# Fitting a nanobody to a NifU C-terminal domain

The site considered here, on a bacterial NIF system FeS cluster assembly NifU C-terminal domain-containing protein, mixes nonpolar helical surface with charged side chains and exposed backbone. A binder has to cover the nonpolar parts while finding partners for any polar groups it removes from water.

Target sequence: MDSKEKTIELIEQALETVRPYLHADGGDVKFVELTDDMTVKLELQGSCQSCPMSAMTFRAGLEESIRKAVPYVNKVVSSNVPELA

Starting nanobody (VHH): QVQLQESGGGLVQAGGSLRLSCTTSGFTSSLHIMSWFRQAPGEEREFVGAINLIVDTTYYADSVKGRFTISRDNAKNTFYLQMNSLKTEDTAVYYCAASTSFMADFDNEAHMNYWGQGTQVTVSS

Structure prediction before any mutation:
């Protein structure tokens, strides 16, 4: 409908493309909100002890899948992942 | 199950270029991350660069950024490390490694499931 609602839809679609791989690792991801400054807030759920996710791995996998679908995103963050300096 | 074999190492003068290959065989559809590491004599093995095979993005250590490029040829099951503007500090044994986990840390050798034997790169002044 509007551009923010469309952007959220694109974000959810990007997450669906990688969710099978997250599930295979014992994890999942939840979209929390898209802020007015175009920050995408995610929450990582479930994970196996043998597959901890660093900030760099978060950027390499989840953030980049969103940026390919929505190139105008400002930031992609999660409370479960430390920010890079 | 998955085998990795590096090739293309050798002696090259500083400022020169070299392309390493990592040929994969076996159940290669299970691979989600491919990383390059290197080890200089007397040093610990260090991360060079990686490609996430699901989202098709590349990452590089700061020491090689702008000089090294990772690419792939799916028809040949081969990954390449193009090394340009080589320095004597790049002298090392180069290893390709792969992980079957999407959430594996691509710069953490402990997260890799498969390793090649390594290929020597020597950069002379």
């Amino acid at each position: 409908m509007d551009s923010k609602e469309k952007t959220i839809e694109l974000i959810e679609q990007a997450l669906e493309t990688v969710r099978p791989y997250l599930h295979a690792d014992g994890g999942d991801v939840k979209f929390v909100e898209l802020t007015d400054d175009m920050t995408v807030k995610l929450e990582l759920q479930g994970s196996c002890q043998s597959c901890p996710m660093s900030a760099m791995t978060f950027r390499a996998g989840l953030e980049e899948s969103i940026r390919k679908a929505v190139p105008y995103v400002n930031k992609v963050v999660s409370s479960n992942v430390p920010e890079l300096a | 199950q998955v085998q990795l074999q590096e090739s293309g190492g050798g002696l090259v003068q500083a400022g020169g270029s070299l392309r390493l290959s990592c040929t994969t065989s076996g159940f290669t559809s299970s691979l989600h991350i491919m990383s390059w590491f290197r080890q200089a004599p007397g040093e610990e093995r260090e991360f060079v660069g990686a490609i996430n095979l699901i989202v098709d993005t590349t990452y590089y250590a700061d020491s090689v950024k702008g000089r090294f490029t990772i690419s792939r040829d799916n028809a040949k099951n081969t990954f390449y490390l193009q090394m340009n503007s080589l320095k004597t500090e790049d002298t090392a044994v180069y290893y390709c490694a792969a992980s079957t986990s999407f959430m594996a840390d691509f710069d953490n050798e402990a997260h890799m499931n498969y390793w090649g034997q390594g290929t020597q790169v020597t950069v002379s002044s």

All structures and binding effects described here are computed, not measured. Numbering runs sequentially along each chain and follows no antibody scheme.

At the start, the binder's CDR3 sets F102 against target V18, Y21, L22 and G61, while binder S101 and the backbone of F102 and M103 hydrogen-bond to target D25. CDR2 lies along the target helix bearing A60, E64, S65 and K68. Each step modifies the best design so far and is compared with it.

## 1. I54W/F102W

With I54W/F102W, predicted binding weakens sharply. Binder I54 and F102 both rest on target Y21 beforehand, but the variant has no reliable placement. Two indoles may crowd this shared surface, though neither can be blamed alone. Both are dropped.

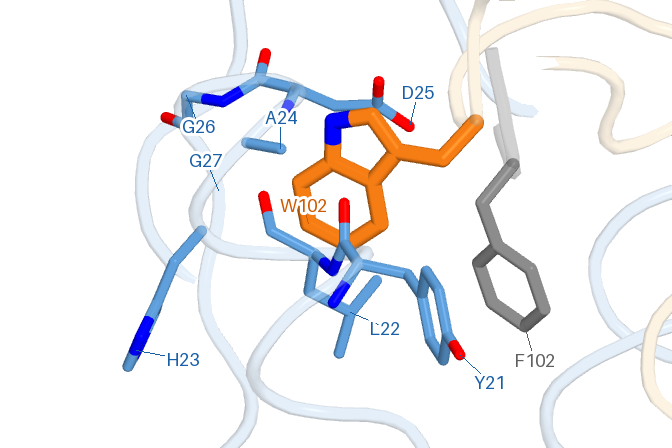
F102W overlaid on the earlier pose, with the old side chain gray, the new one orange and target residues, including Y21, L22 and D25, blue. These views use one predicted model apiece and draw its polar contacts as dashes; the text goes by what most predictions agree on, which may be fewer bonds.

## 2. I54F/M103Y

I54F/M103Y leaves the binder's modelled hold much looser. Binder I54 originally meets target Y21, and binder M103 meets target L22 and M53. Rigid rings may fit less well than these aliphatic chains, but no dependable complex emerges to show it. The starting design stays.

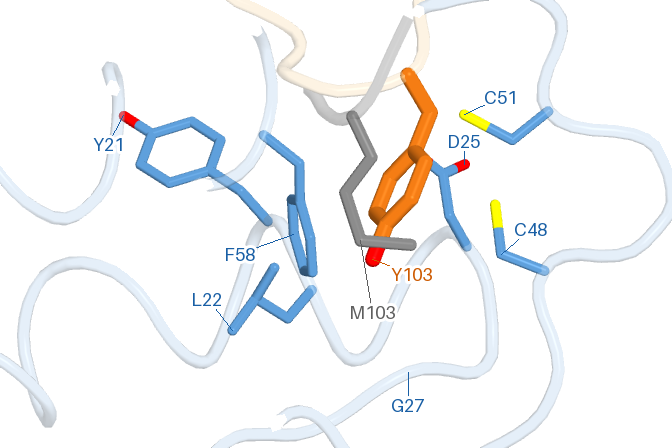
M103Y near target L22, D25, C48 and F58.

## 3. L53I/T57S/T100K/D105N

Carrying L53I/T57S/T100K/D105N, the binder is predicted to bind more readily. In CDR3, N105 keeps aspartate's hydrogen bonds to target S54 and T57, adds one to the backbone of target P52, and packs against target M53 and S54. An amide can donate hydrogen bonds as well as accept them, which may suit this loop.

In CDR2, S57 retains its bond to the backbone of target A60 and now also rests against that residue, while binder V55 gains contact with target G61 and E64. Binder K100 only grazes target D25, and binder I53 makes no lasting contact. All four substitutions are carried forward, their individual shares unknown.

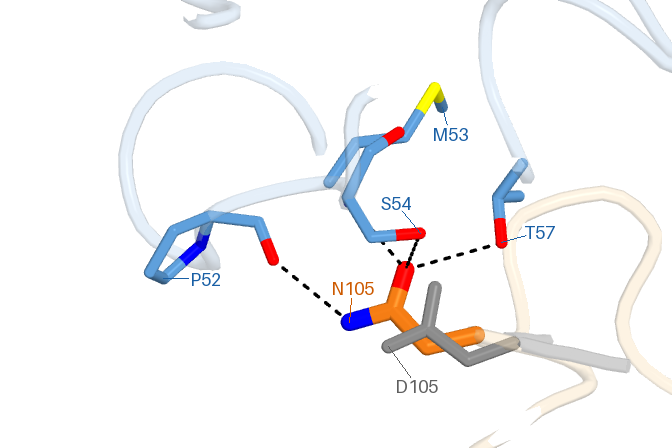
D105N beside target P52, M53, S54 and T57.

## 4. V55S

With V55S, computed binding falls steeply. Binder V55 lies across target G61, E64 and S65, its backbone bonded to target K68, whereas the serine variant cannot be placed with confidence. Serine could offer the same backbone bond, so valine's nonpolar surface probably matters. Valine stays.

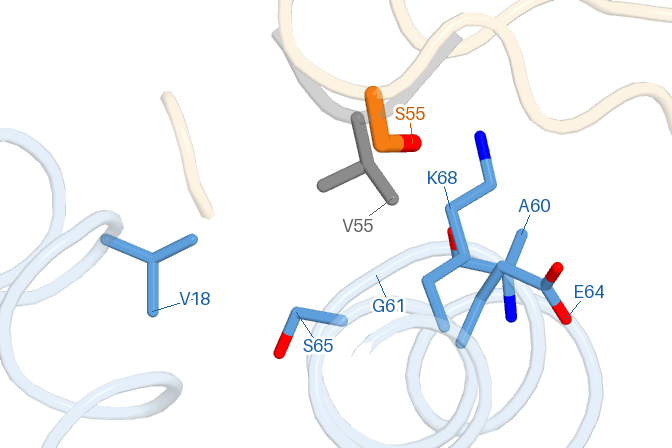
V55S overlaid on the earlier pose, near target G61, E64, S65 and K68.

## 5. S57W/F102K

S57W/F102K makes the predicted grip far looser and is discarded. Binder S57 loses the hydroxyl suited to the backbone of target A60, and lysine brings charge toward target V18, Y21 and L22. Either could explain the lack of a settled binding mode.

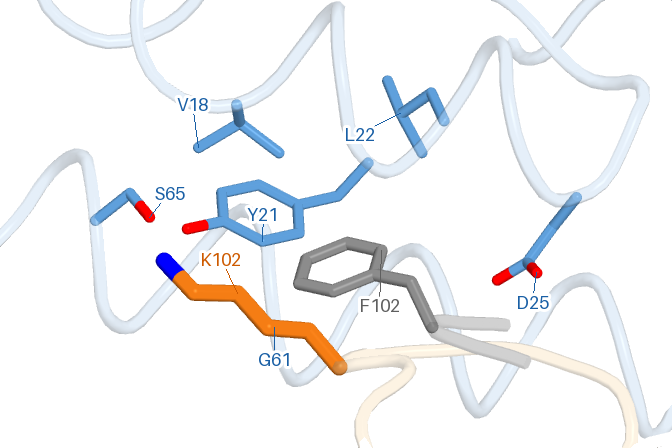
F102K near target V18, Y21, L22 and D25.

## 6. S57V

Bearing S57V, the binder is expected to bind less readily. Valine still touches target A60 and E64, but the hydrogen bond to the A60 backbone disappears, and binder V55 loses its packing against target G61, E64 and S65. The hydroxyl, common to serine and the original threonine, seems to align CDR2 on the helix. Serine is retained.

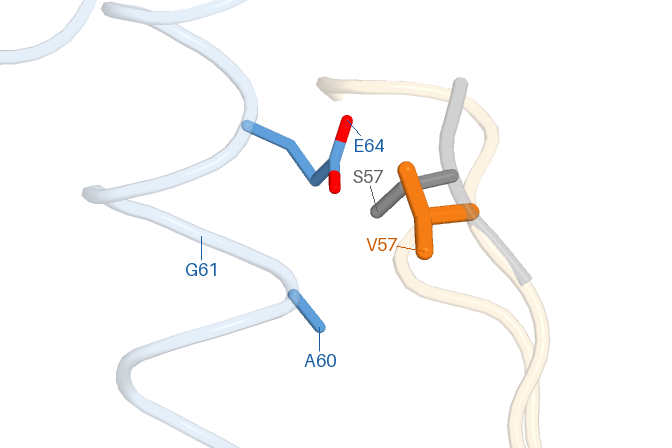
S57V beside target A60, G61 and E64.

## 7. S57V/M103L/N105D/F106Y

With S57V/M103L/N105D/F106Y, modelled binding weakens greatly. Besides repeating S57V, the set alters binder M103, on target L22, D25, C48 and M53, and binder F106, on target M56, T57 and A60. It also restores a charge beside target S54. Without a trustworthy structure the causes remain unresolved, and nothing is kept.

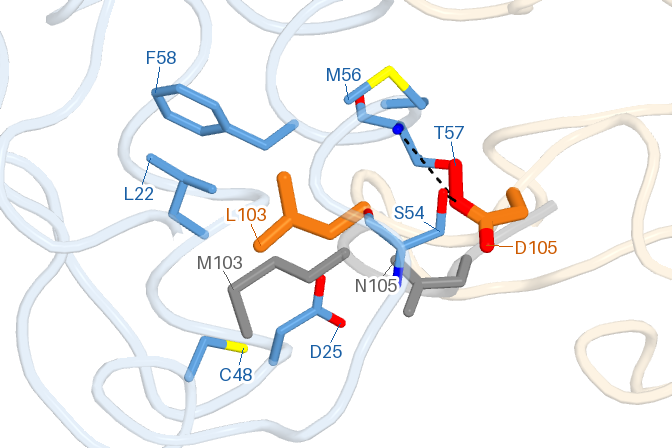
M103L and N105D near target L22, D25, S54 and T57.

## 8. I54N/Y59W

I54N/Y59W leaves the computed hold much looser, and both are set aside. Asparagine puts a polar group where binder I54 meets target Y21, while tryptophan enlarges the ring lying on target M56 and R59. The variant's position is uncertain, and either substitution may be responsible.

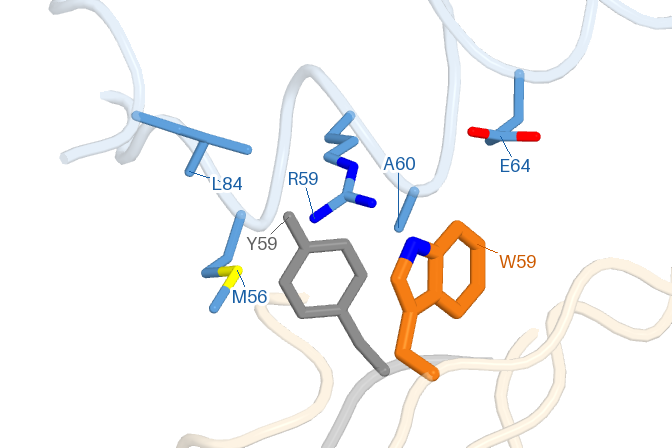
Y59W near target M56, R59, A60 and L84.

## 9. N52P/Y59W/F102Y/N105S

Given N52P/Y59W/F102Y/N105S, the binder is predicted to bind far less readily. Proline may distort CDR2 where binder N52 skims target A60 and G61, two contacting rings grow, and serine may fall short of asparagine's partners on target P52, S54 and T57. No clear complex forms in the model, and the set is dropped.

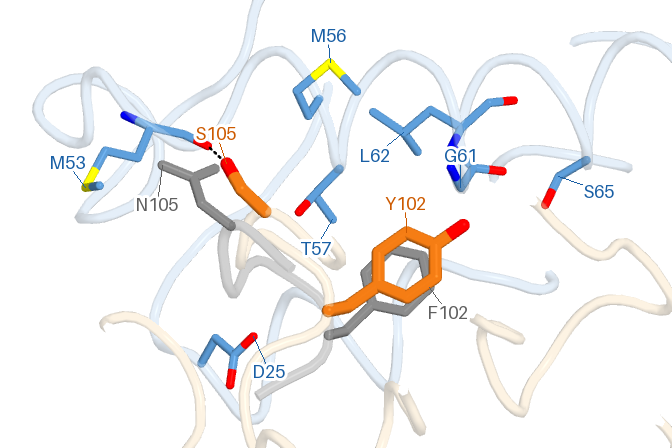
F102Y and N105S near target D25, M53, T57 and G61.

## 10. N52I/V55W/A104S/N105H

With N52I/V55W/A104S/N105H, expected binding drops sharply. Binder N52 and A104 have only glancing contacts, whereas binder V55 sits on the target helix and N105 on the target loop. Bulky rings at those last two positions are plausible causes, although the variant's geometry is undetermined. None is adopted.

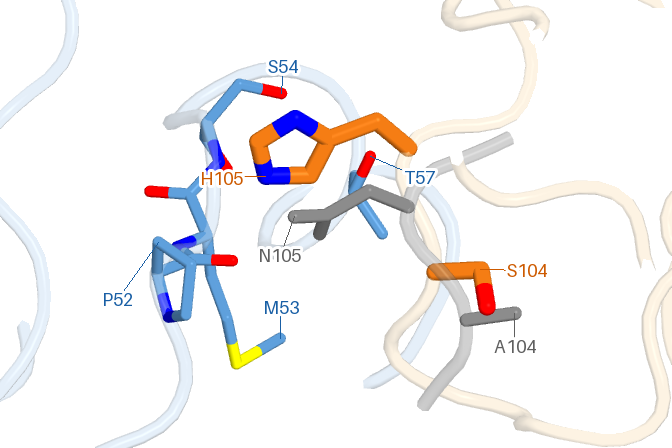
N105H and A104S near target P52, M53, S54 and T57.

## 11. I54Y/S57H/Y59A/S101K

I54Y/S57H/Y59A/S101K loosens the predicted hold greatly and is not kept. It removes the serines that bond to target A60 and D25, strips the ring from target M56 and R59, and adds bulk near target Y21. No reliable arrangement remains to tell these effects apart.

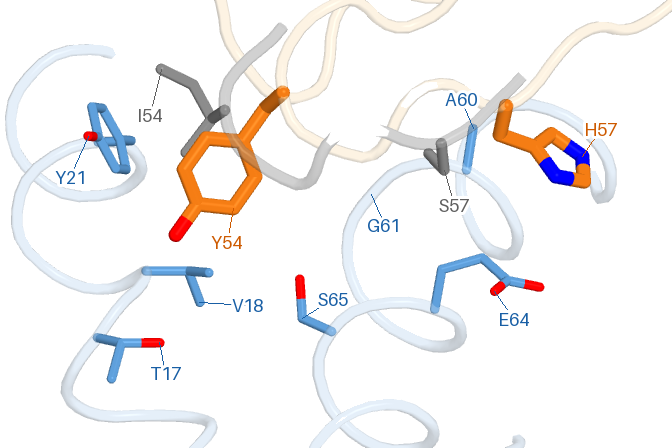
S57H and I54Y near target Y21, A60 and E64.

## 12. V55K

Carrying V55K, the binder is computed to bind much less readily, with no well-defined orientation. Target E64 might seem to invite a salt bridge, yet lysine fares poorly, as serine does. The surface around target G61 appears to prefer a compact nonpolar group, and valine remains.

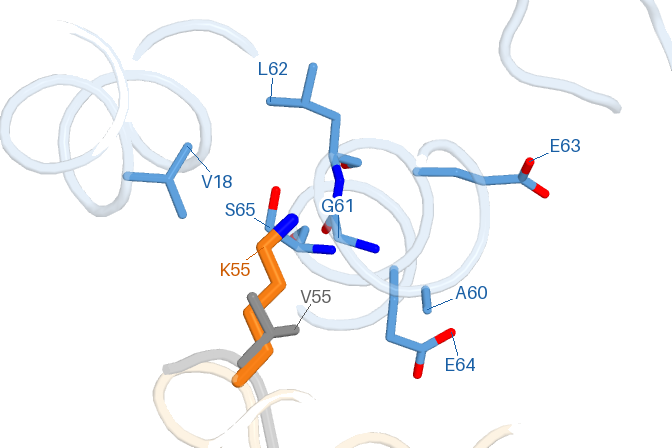
V55K overlaid on the earlier pose, near target G61, E64 and S65.

## 13. M103H/N105W

With M103H/N105W, predicted binding weakens severely. Histidine replaces a pliable chain lying on target L22, C48 and M53, and tryptophan removes the amide bonded to target P52, S54 and T57. Either ring may fit poorly, but the model gives no firm placement. Both are rejected.

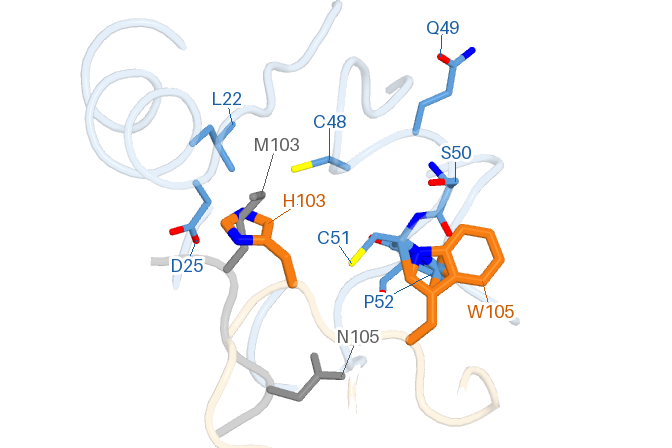
M103H and N105W near target L22, D25, C48 and P52.

## 14. D107G

D107G leaves the modelled hold tighter and is carried forward. In CDR3, D107 rests on target M56, which glycine only brushes, and binder N105 loses its hydrogen bonds to target S54 and T57. The contacts therefore do not explain the gain. Removing a charge beside methionine, or freeing the backbone, may help.

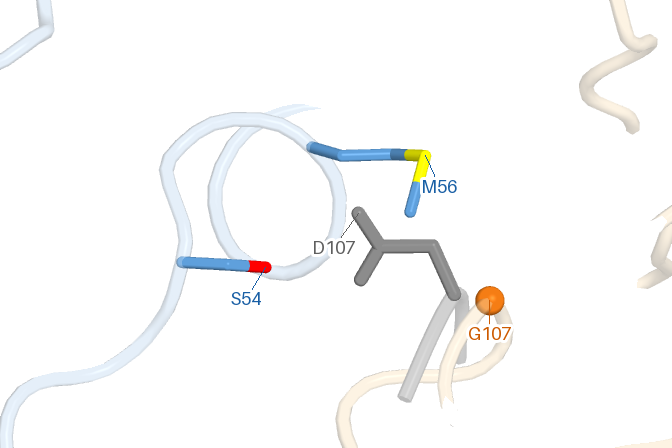
D107G beside target S54 and M56.

## 15. F102Y

Bearing F102Y, the binder is expected to bind far less readily. A single added hydroxyl takes it from a ring seated among target V18, Y21, L22 and G61 to no dependable fit. This pocket probably lacks the room or the polar partner that the hydroxyl needs. Phenylalanine stays.

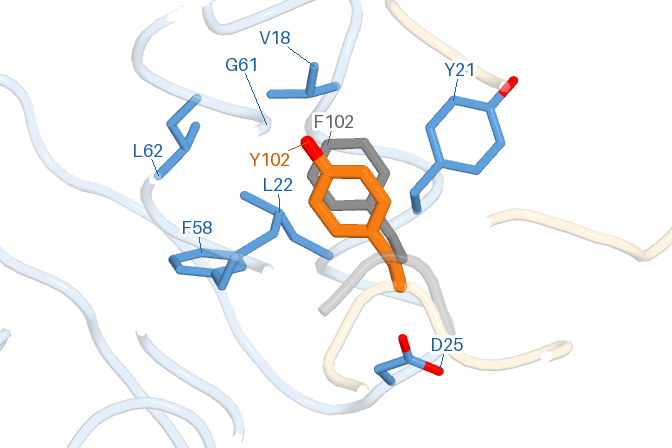
F102Y near target V18, Y21, L22 and G61.

## 16. H32N

With H32N, computed binding improves. In CDR1, H32 leans on target Y21, which asparagine scarcely reaches, while binder Y59 gains packing against target R59 and L84. The smaller residue may let the nanobody settle differently, though the local contact alone does not account for the benefit. N32 is kept.

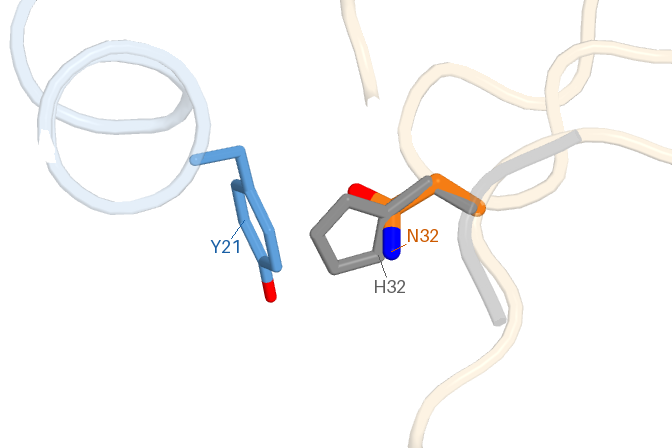
H32N beside target Y21.

## 17. Y59I/M112L

Y59I/M112L makes the predicted grip tighter, and both are kept. Binder I59 still covers target M56 and R59 but gives up target L84. Framework F47 now meets target M56 and binder N52 meets target A60, while binder S57 and N105 lose packing on target A60 and S54, respectively.

Isoleucine's smaller size may let its neighbours approach. Binder position 112 has no stable target contact before or after, but an indirect contribution cannot be excluded.

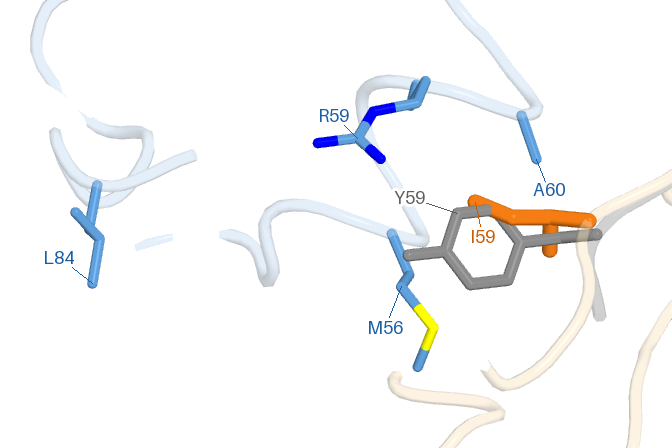
Y59I near target M56, R59, A60 and L84.

## 18. F102G/F106Y

Given F102G/F106Y, the binder is modelled to bind much less readily, and its position becomes uncertain. Glycine removes the ring from target V18, Y21 and L22, while tyrosine adds a hydroxyl near target M56 and A60. The lost ring is a likely cause, but it is not tested alone. Neither is retained.

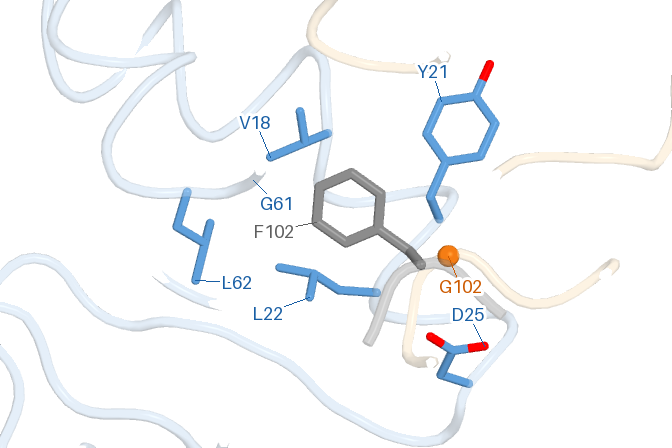
F102G overlaid on the earlier pose, near target V18, Y21, L22 and G61.

## 19. V55H

With V55H, predicted binding weakens greatly. Valine's fit against target G61, E64 and S65 gives way to no convincing arrangement. Histidine is both larger and more polar, which again suggests a need for a small hydrocarbon side chain. Valine is kept.

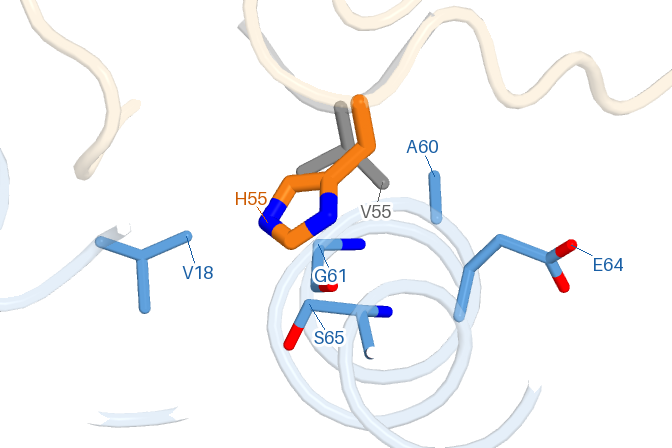
V55H overlaid on the earlier pose, near target G61, E64 and S65.

## The resulting design

The best design overall carries H32N/L53I/T57S/Y59I/T100K/D105N/D107G/M112L. It is predicted to bind far better than the start, through a confidently modelled interface.

Final sequence: QVQLQESGGGLVQAGGSLRLSCTTSGFTSSLNIMSWFRQAPGEEREFVGAINIIVDSTIYADSVKGRFTISRDNAKNTFYLQMNSLKTEDTAVYYCAASKSFMANFGNEAHLNYWGQGTQVTVSS

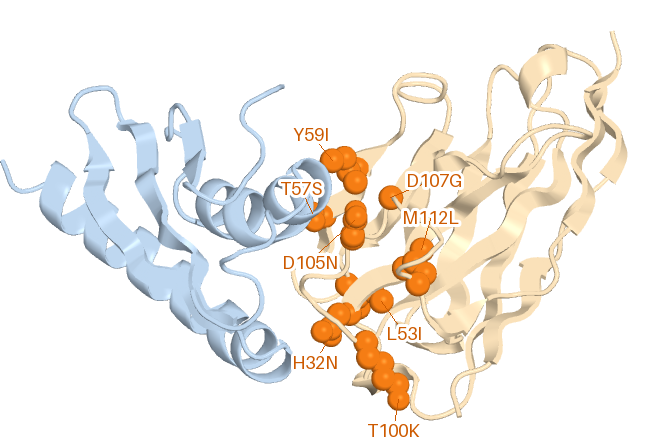
The whole final complex, with the target pale blue, the binder pale orange and side chains that differ from the start as orange spheres.

## What this target wants from a binder

The predictions favor two closely fitted nonpolar anchors: phenylalanine at binder position 102, against target V18, Y21, L22 and G61, and valine at 55, against target G61, E64 and S65. Around them, binder I54 covers target Y21, binder M103 covers target L22 and M53, and binder F47, I59 and F106 gather around target M56. The needs of these supporting positions are less certain, since none is varied alone.

The favored polar contacts use small side chains and backbone. A hydroxyl at binder position 57 bonds to the backbone of target A60, and binder S101 joins the backbone of F102 and M103 in holding target D25. The binder's backbone also bonds to target K68 through V55 and D56, and to target T57 through A104.

At the binder's margins, the predictions favor smaller residues, asparagine at 32 and glycine at 107, even at the cost of some contacts. They disfavor polar or charged replacements for V55, loss of the hydroxyl at 57, and even one added hydroxyl on F102. Every variant that introduces or enlarges an aromatic ring is also predicted to bind much worse, though most carry other substitutions too.